Side-chain substitutions in a nanobody designed against an Enterococcus faecalis HNH protein

The site on this target, an HNH endonuclease signature motif containing protein from Enterococcus faecalis, mixes short strands with loops and sets nonpolar side chains among polar and charged ones. A binder must cover the greasy surface while leaving the polar groups in contact with either water or a suitable partner.

Target sequence: MITQERLKELLEYNPETGQFTNKILRGRLKVGAFAGTLRSDGYIQIRLDKKAYYAQQLAFLYMTGKLPEEVDHINRVRSDNRWVNLRESNRQENSRNRKS

Starting nanobody (VHH) sequence: EVQLLESGGGLVQAGDSLRLSCAASGRTSSIKVMGWFRQAPGKEREFVAAILWIGGVAYYADSVKGRFTISRDNAKNTVYLQMNSLKPEDTAIYYCAASKGSSLTAIDEEEYYNYWGQGTQVTVSS

Here is the predicted structure of the unmutated complex.
Amino acid sequence: MITQERLKELLEYNPETGQFTNKILRGRLKVGAFAGTLRSDGYIQIRLDKKAYYAQQLAFLYMTGKLPEEVDHINRVRSDNRWVNLRESNRQENSRNRKS
Amino acid sequence: EVQLLESGGGLVQAGDSLRLSCAASGRTSSIKVMGWFRQAPGKEREFVAAILWIGGVAYYADSVKGRFTISRDNAKNTVYLQMNSLKPEDTAIYYCAASKGSSLTAIDEEEYYNYWGQGTQVTVSS
């Protein structure tokens, strides 16, 4: 499992655009290149250190230091990983009131 | 078998805006990404912007961030490039392009794109 520190060494996350870009040369990937592959189900997947992650999980790790179990896209666009469009799926609850 | 038709180019002064359009026709169902490239005289063609056809998420070259906006109209199979705060260095032939690929790491590379329009000239005078 990747750490926040390692993630920030490899990628930059822009919370306003939802995009990850490479900070260092990795194989054939140049500095500044966009990261990820668009999956057929609409999610963006990023491979780091030989393991695949969902981009929305990496956004949470980057911003909070914790890798969440599930992340919802508020507008239901699975490739829209802007920070304001993401929430943990247990209903953060509305400001929380919650249960479940 | 995909045809791309650009329109909206022209001559403007620095600081002006233009909106480019690109209509796609033919076998468009396999297209995953549409985008814009540009080529200034004597230079190589460079990436400007791209949009994911599903979801509408956009990608931009650093040189145009904050000034240009790419958008799409699914009903018309059309993408747009709204270009604001134009500068003389934006002068170029602008090409529409479309791709069947899924990798975002190549989204700014010409080889990623399978189909190309003929281009439309944008000239920004100082």
């Amino acid at each position: 499992m990747i750490t926040q520190e390692r993630l920030k060494e490899l990628l930059e996350y822009n919370p306003e655009t939802g995009q990850f870009t490479n900070k260092i040369l990795r194989g054939r990937l140049k500095v500044g290149a966009f990261a990820g592959t668009l999956r057929s189900d609409g999610y963006i997947q990023i491979r780091l250190d030989k393991k695949a992650y969902y981009a929305q999980q990496l956004a949470f790790l980057y911003m909070t230091g914790k890798l969440p179990e599930e992340v919802d896209h508020i507008n239901r666009v699975r490739s829209d990983n802007r920070w304001v469009n993401l929430r943990e799926s247990n209903r953060q609850e509305n400001s929380r009131n919650r249960k479940s | 078998e995909v045809q791309l038709l650009e329109s909206g180019g022209g001559l403007v002064q620095a600081g002006d805006s233009l909106r480019l359009s690109c209509a796609a026709s033919g076998r468009t169902s396999s297209i995953k990404v549409m985008g814009w490239f540009r080529q200034a005289p004597g230079k190589e063609r460079e990436f400007v912007a791209a949009i994911l056809w599903i979801g509408g998420v956009a990608y931009y070259a650093d040189s145009v961030k904050g000034r240009f906006t790419i958008s799409r109209d699914n009903a018309k199979n059309t993408v747009y490039l709204q270009m604001n705060s134009l500068k003389p260095e934006d002068t170029a032939i602008y090409y529409c392009a479309a791709s069947k690929g899924s990798s975002l790491t190549a989204i700014d590379e010409e080889e990623y794109y399978n189909y190309w329009g003929q281009g439309t000239q944008v000239t920004v005078s100082s």

Residues are numbered sequentially along each chain, not by an antibody scheme. All structures and binding outcomes here come from prediction, and none from measurement. The nanobody meets the target through CDR2 and CDR3. Each mutant is made from and compared with the reference, the best design so far, which is initially the starting sequence.

The first mutant combines V to H at position 57 in CDR2 with T to W at position 105 in CDR3. V57 rests against target S79 and D80, and T105 against target L29 and A35. In the prediction, this mutant behaves as a severely compromised binder. No reliable binding geometry emerges, and the loss cannot be assigned to either substitution alone.

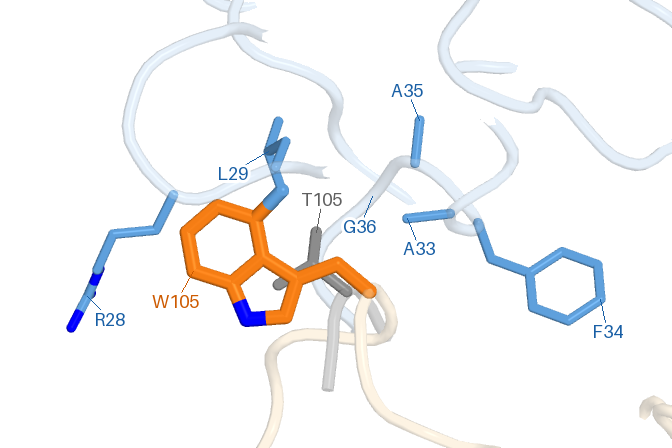
T to W at position 105 near target L29, F34 and A35, with the old side chain gray, the new one orange and target residues blue. Throughout, dashed lines are the polar contacts of just the one model drawn; the text goes by what most predictions agree on, which may be fewer bonds.

G to H at position 55 in CDR2 is paired with S to L at position 102 in CDR3. G55 grazes target V77, while S102 forms a backbone-to-backbone hydrogen bond with target L38. The predicted annotation is strongly affinity-reducing. The complex is not modelled with confidence. Histidine may crowd the space around glycine, but the pairing leaves the cause open.

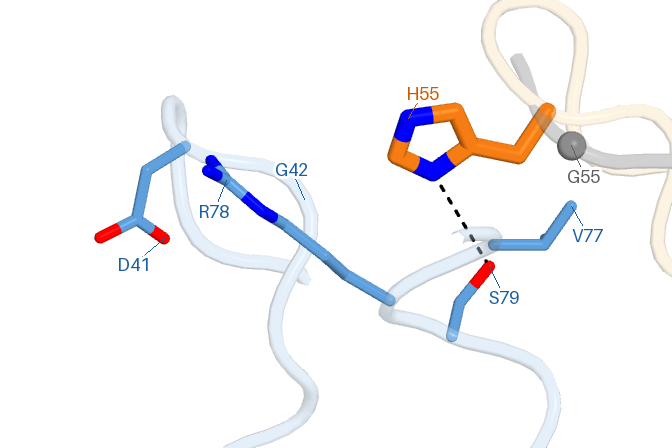
G to H at position 55, with target V77, R78 and S79.

Y to R at position 59 replaces a CDR2 ring that lies against target Q19 and F34. The substitution is expected to weaken binding. The mutant has no dependable placement, plausibly because a flexible, charged side chain is a poor replacement for an aromatic face beside F34.

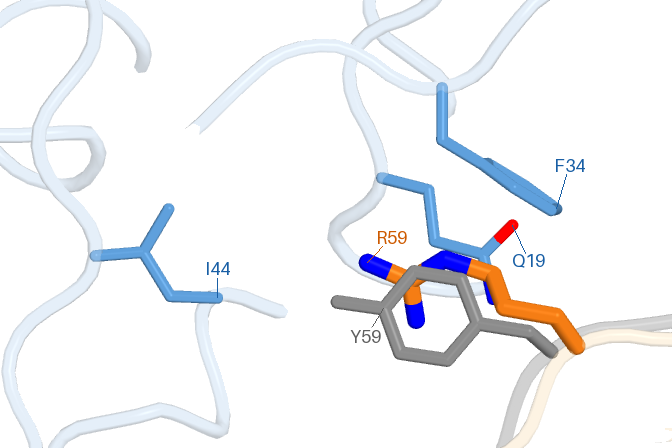
Y to R at position 59, with target Q19, F34 and I44.

Two CDR3 substitutions come together, L to K at position 104 and I to F at position 107. L104 hydrogen-bonds backbone to backbone with target G36 and nestles against G36 and I44, while I107 contacts target F34. The mutant is predicted to bind much less strongly than the reference, and its position on the target is uncertain. A charge beside I44 could be costly, although the larger residue at 107 may also contribute.

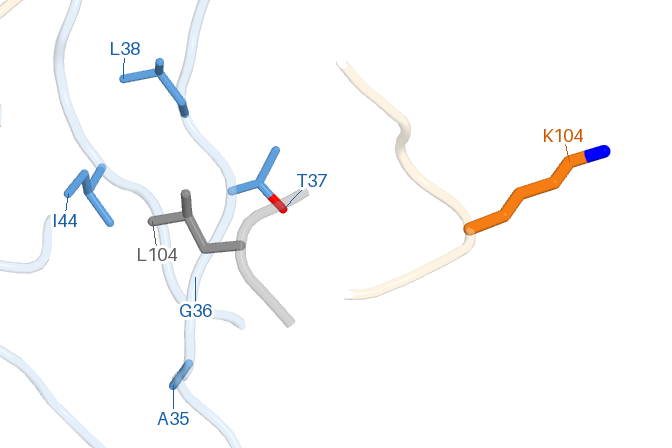
L to K at position 104, overlaid on the reference pose, with target G36, L38 and I44.

L to G at position 104 alone removes the side chain that meets target G36 and I44. The predicted result is a far poorer binder than the reference, with no well-defined complex. Glycine can still make backbone hydrogen bonds, so the leucine side chain itself probably matters, by filling nonpolar space or steadying the loop.

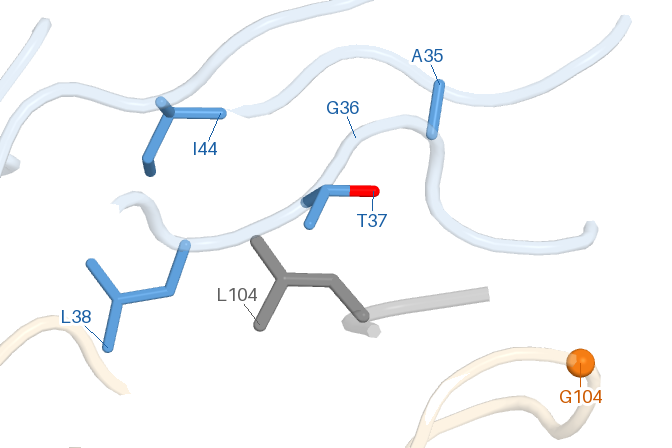
L to G at position 104, overlaid on the reference pose, with target G36, L38 and I44.

A to M at position 58 alters a CDR2 residue whose backbone hydrogen-bonds to target Q19. Given this substitution, the mutant is expected to roughly equal the reference in binding. The bond persists and methionine adds no contact, suggesting that this side chain points away from the target. The reference is unchanged.

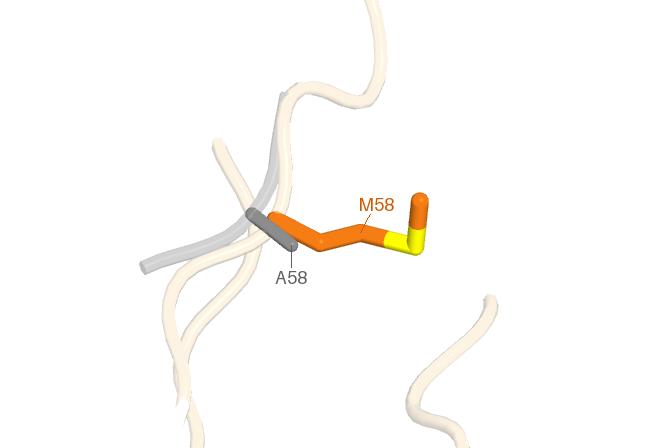
A to M at position 58, with no target residue near enough to draw.

S to L at position 102 is now combined with T to W at position 105. S102 pairs with the backbone of target L38, and T105 touches target L29 and A35. This mutant behaves as an improved binder in the prediction, and both substitutions are carried forward. L102 keeps the backbone bond. W105 retains the threonine's contacts, extends to target F34 and forms a backbone-to-backbone hydrogen bond with it. The broad indole plausibly covers more nonpolar surface, though neither substitution is tested alone. Their success together casts suspicion on the histidines at 57 and 55 in the earlier pairs.

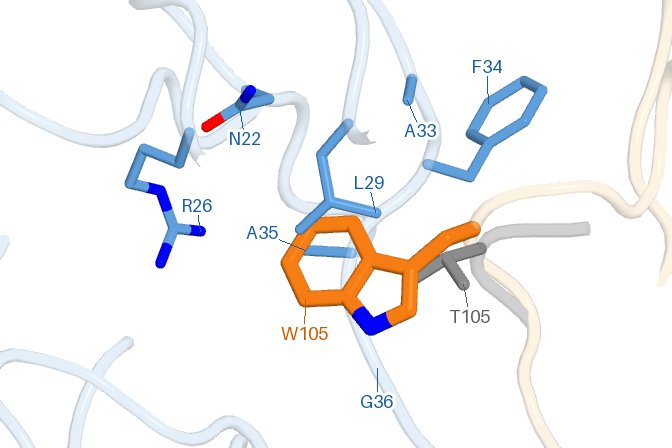
T to W at position 105, with target N22, L29, F34 and A35.

L to V at position 104 accompanies W to H at position 105. In the new reference, L104 sits on target G36 and I44, and W105 spans target L29, F34 and A35, each with a backbone hydrogen bond. The computed annotation is sharply affinity-reducing, and no trustworthy pose is found. Both side chains shrink, so lost nonpolar coverage is a reasonable explanation, with the share of each unknown.

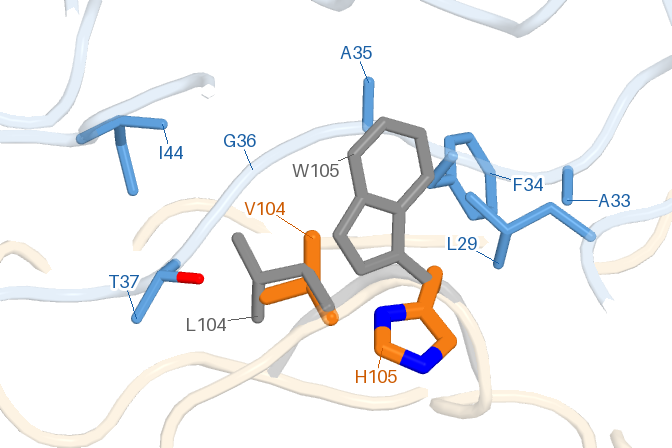
L to V at position 104 and W to H at position 105, with target L29, F34, G36 and I44.

L to I at position 52 changes a CDR2 residue that only brushes target L38 and S79 in the reference. It is expected to leave binding essentially as is. Isoleucine settles more closely against L38, but exchanging similar nonpolar side chains apparently gains little, and L52 is kept.

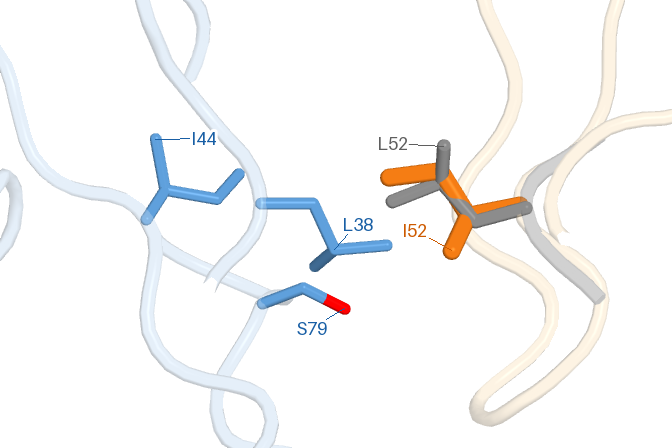
L to I at position 52, with target L38, I44 and S79.

Y to R at position 59 is repeated in the reference carrying L102 and W105, where the tyrosine still contacts target Q19 and F34. The mutant is predicted to bind far less strongly than the reference. Its pose is again unresolved, so the altered CDR3 does not seem to compensate for losing the ring.

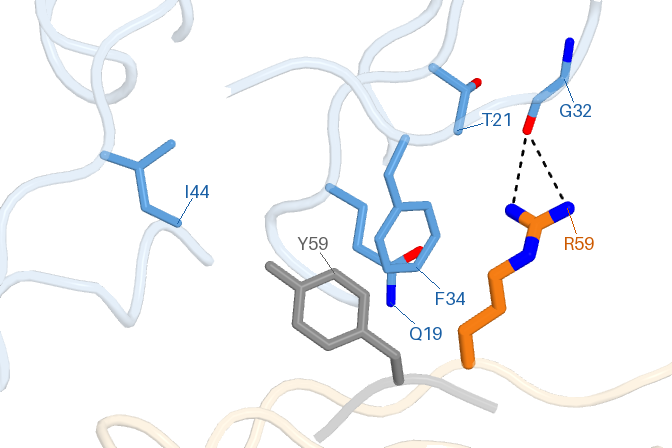
Y to R at position 59, with target Q19, T21 and F34.

L to R at position 52 replaces the leucine lying lightly against target L38 and S79. By prediction, this is a much poorer binder than the reference, with no credible placement. Since isoleucine is tolerated, the length or charge of arginine beside L38 is the likely difficulty.

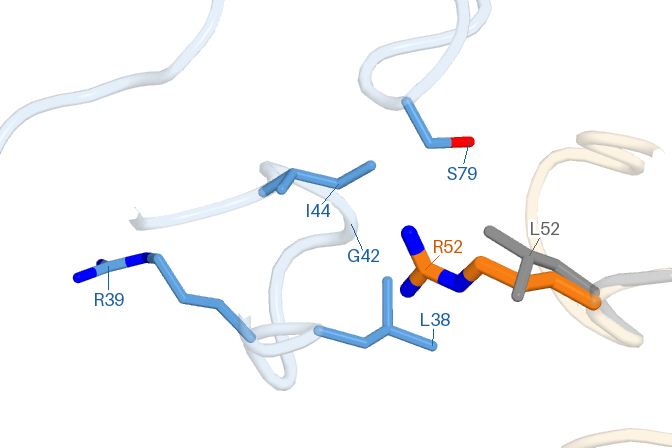
L to R at position 52, overlaid on the reference pose, with target L38, R39 and S79.

Y to L at position 59 is joined by L to F at position 104, changing the residues that meet target Q19 and F34, and target G36 and I44, respectively. Given both, the mutant is expected to fall far short of the reference in binding. The model settles on no clear arrangement, and either removing one ring or adding the other could be responsible.

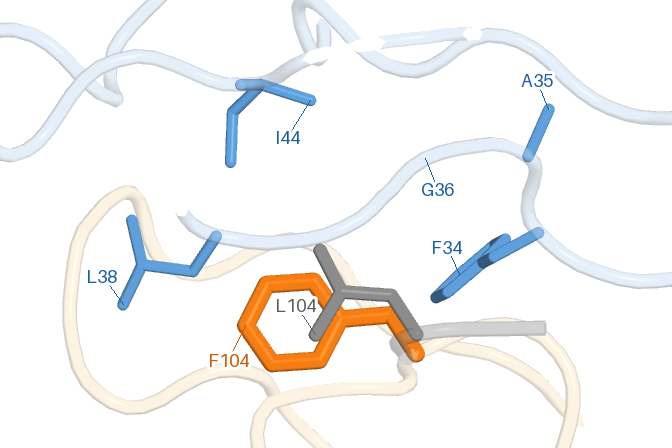
L to F at position 104, with target G36, L38 and I44.

E to D at position 109 shortens the CDR3 side chain that forms a salt bridge with target K30. The mutant behaves as a badly compromised binder in the prediction. D109 makes no lasting target contact, and closer contact between binder L52 and target L38 does not offset the loss. The charge is unchanged, so the missing methylene probably leaves the carboxylate out of reach.

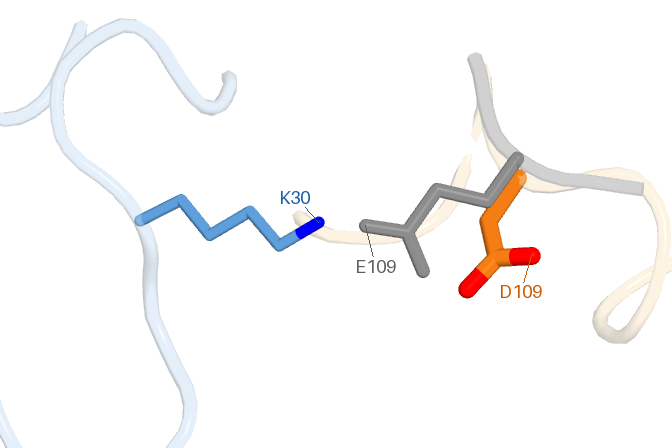
E to D at position 109, with target K30.

A to Y at position 58 revisits the residue bonded through its backbone to target Q19. The predicted annotation is affinity-reducing. The hydrogen bond survives, and the contacts do not explain why tyrosine is worse when methionine is tolerated.

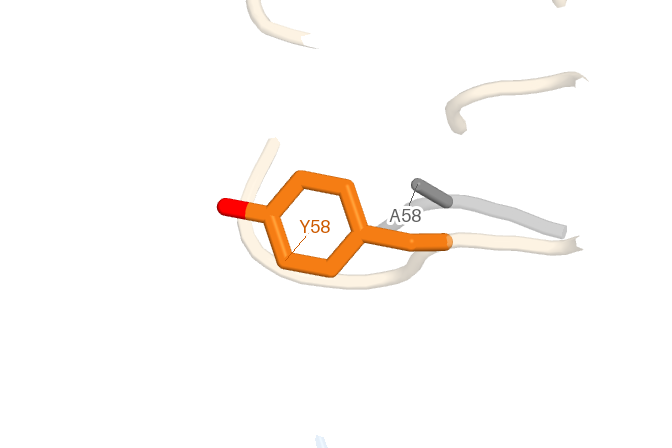
A to Y at position 58, with no target residue within drawing range.

L to F at position 104 is next made alone, at the contact with target G36 and I44. It is expected to weaken binding greatly, and it yields no convincing complex. This substitution could thus account for the earlier loss alongside L59. With glycine also unfavorable, the space appears to need a nonpolar group of leucine's size and shape.

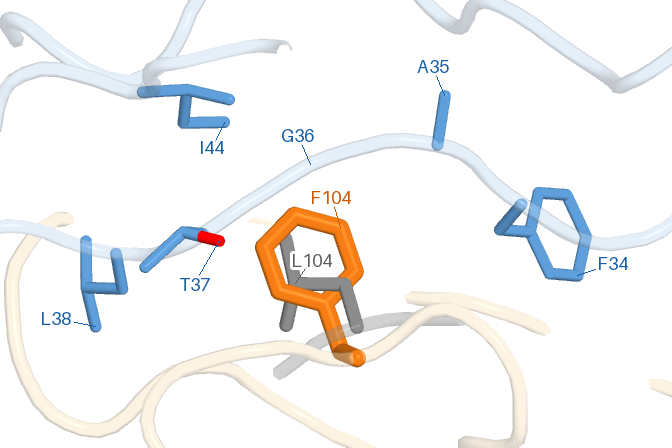
L to F at position 104, with target F34, G36, L38 and I44.

G to N at position 55 adds a side chain where the binder skims target V77 and S79. Predicted binding is much weaker than for the reference, and the pose is indeterminate. As with histidine, there may be too little room, or the loop may need a backbone conformation that glycine adopts most easily.

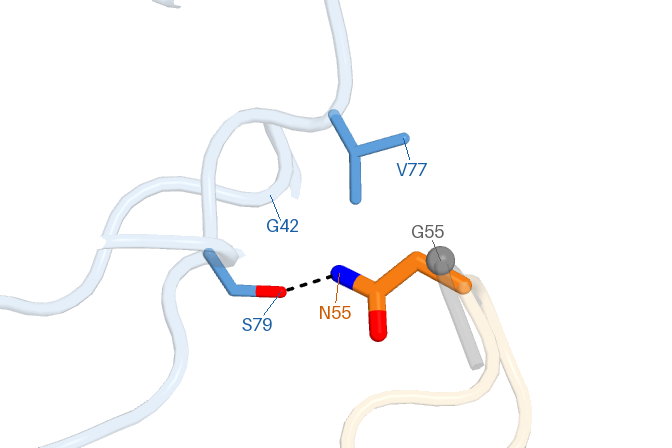
G to N at position 55, with target G42, V77 and S79.

A to L at position 106 enlarges a CDR3 residue with no persistent target contact. The mutant is predicted to be a better binder than the reference and replaces it. L106 lightly touches target L29, and neighboring W105 gains a backbone-to-backbone hydrogen bond with target G36. The benefit may come as much from reseating the loop as from the small new contact.

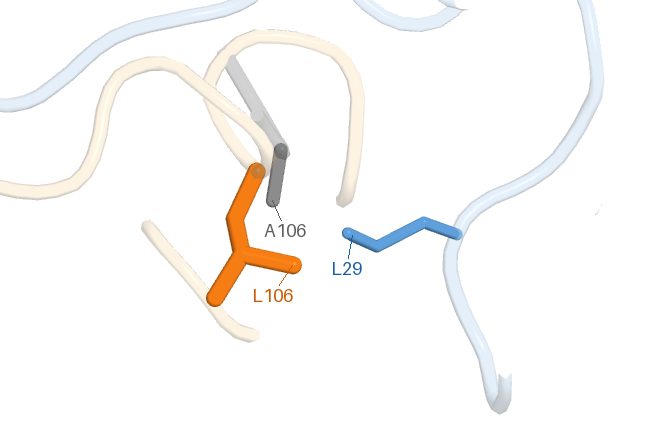
A to L at position 106, with target L29.

S to N at position 103 changes a CDR3 residue in glancing contact with target G36 and T37. Given this substitution, the mutant is expected to surpass the reference in binding, and it is carried forward. N103 touches the same residues just as lightly, but binder L104 now also contacts target L38, while W105 loses its backbone bond to target F34. The gain is probably indirect, through a shift of the loop.

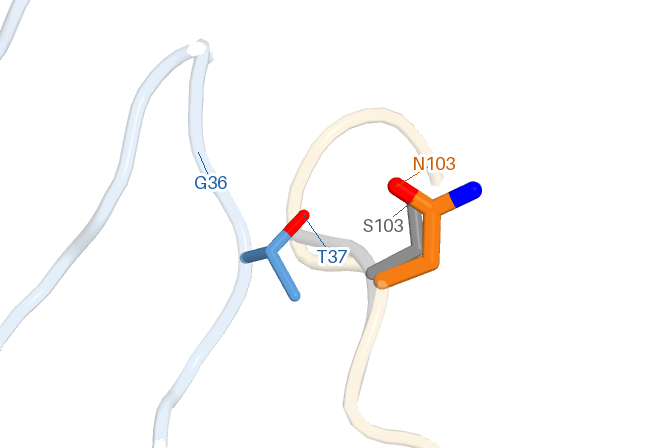
S to N at position 103, with target G36 and T37.

This mutant, carrying L102, N103, W105 and L106, is the best design overall. It has a confidently modelled interface and is predicted to bind far better than the starting nanobody.

Final sequence: EVQLLESGGGLVQAGDSLRLSCAASGRTSSIKVMGWFRQAPGKEREFVAAILWIGGVAYYADSVKGRFTISRDNAKNTVYLQMNSLKPEDTAIYYCAASKGLNLWLIDEEEYYNYWGQGTQVTVSS

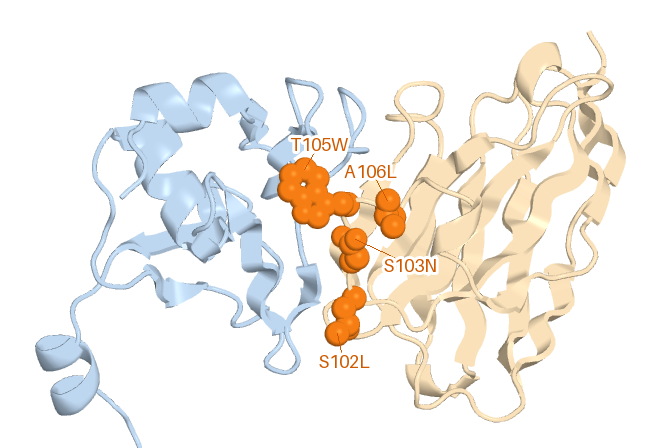
The final complex, with the target pale blue, the binder pale orange and side chains that differ from the start as orange spheres.

For this target, the predictions favor a CDR3 that pairs its backbone with target G36 and L38 and covers the surrounding nonpolar surface. Binder position 104 is best served by leucine, against target G36, L38 and I44, and is disfavored as glycine or phenylalanine. W105, against target N22, L29, A35 and G36, and L102, against target L38, are supported as a pair. N103 and L106 seem to help by positioning the loop, and I107 rests on target F34. Binder D108 and E109 both form salt bridges with target K30, and position 109 appears to need the reach of glutamate.

In CDR2, the predictions favor tyrosine at 59 against target Q19 and F34, glycine at 55, and leucine or isoleucine at 52, with V57 retained beside target S79 and D80. Position 58 binds target Q19 through its backbone and accepts alanine or methionine better than tyrosine. The main things they advise against are arginine at 52 or 59, added bulk at 55, resizing the side chain at 104 and shortening the acid at 109.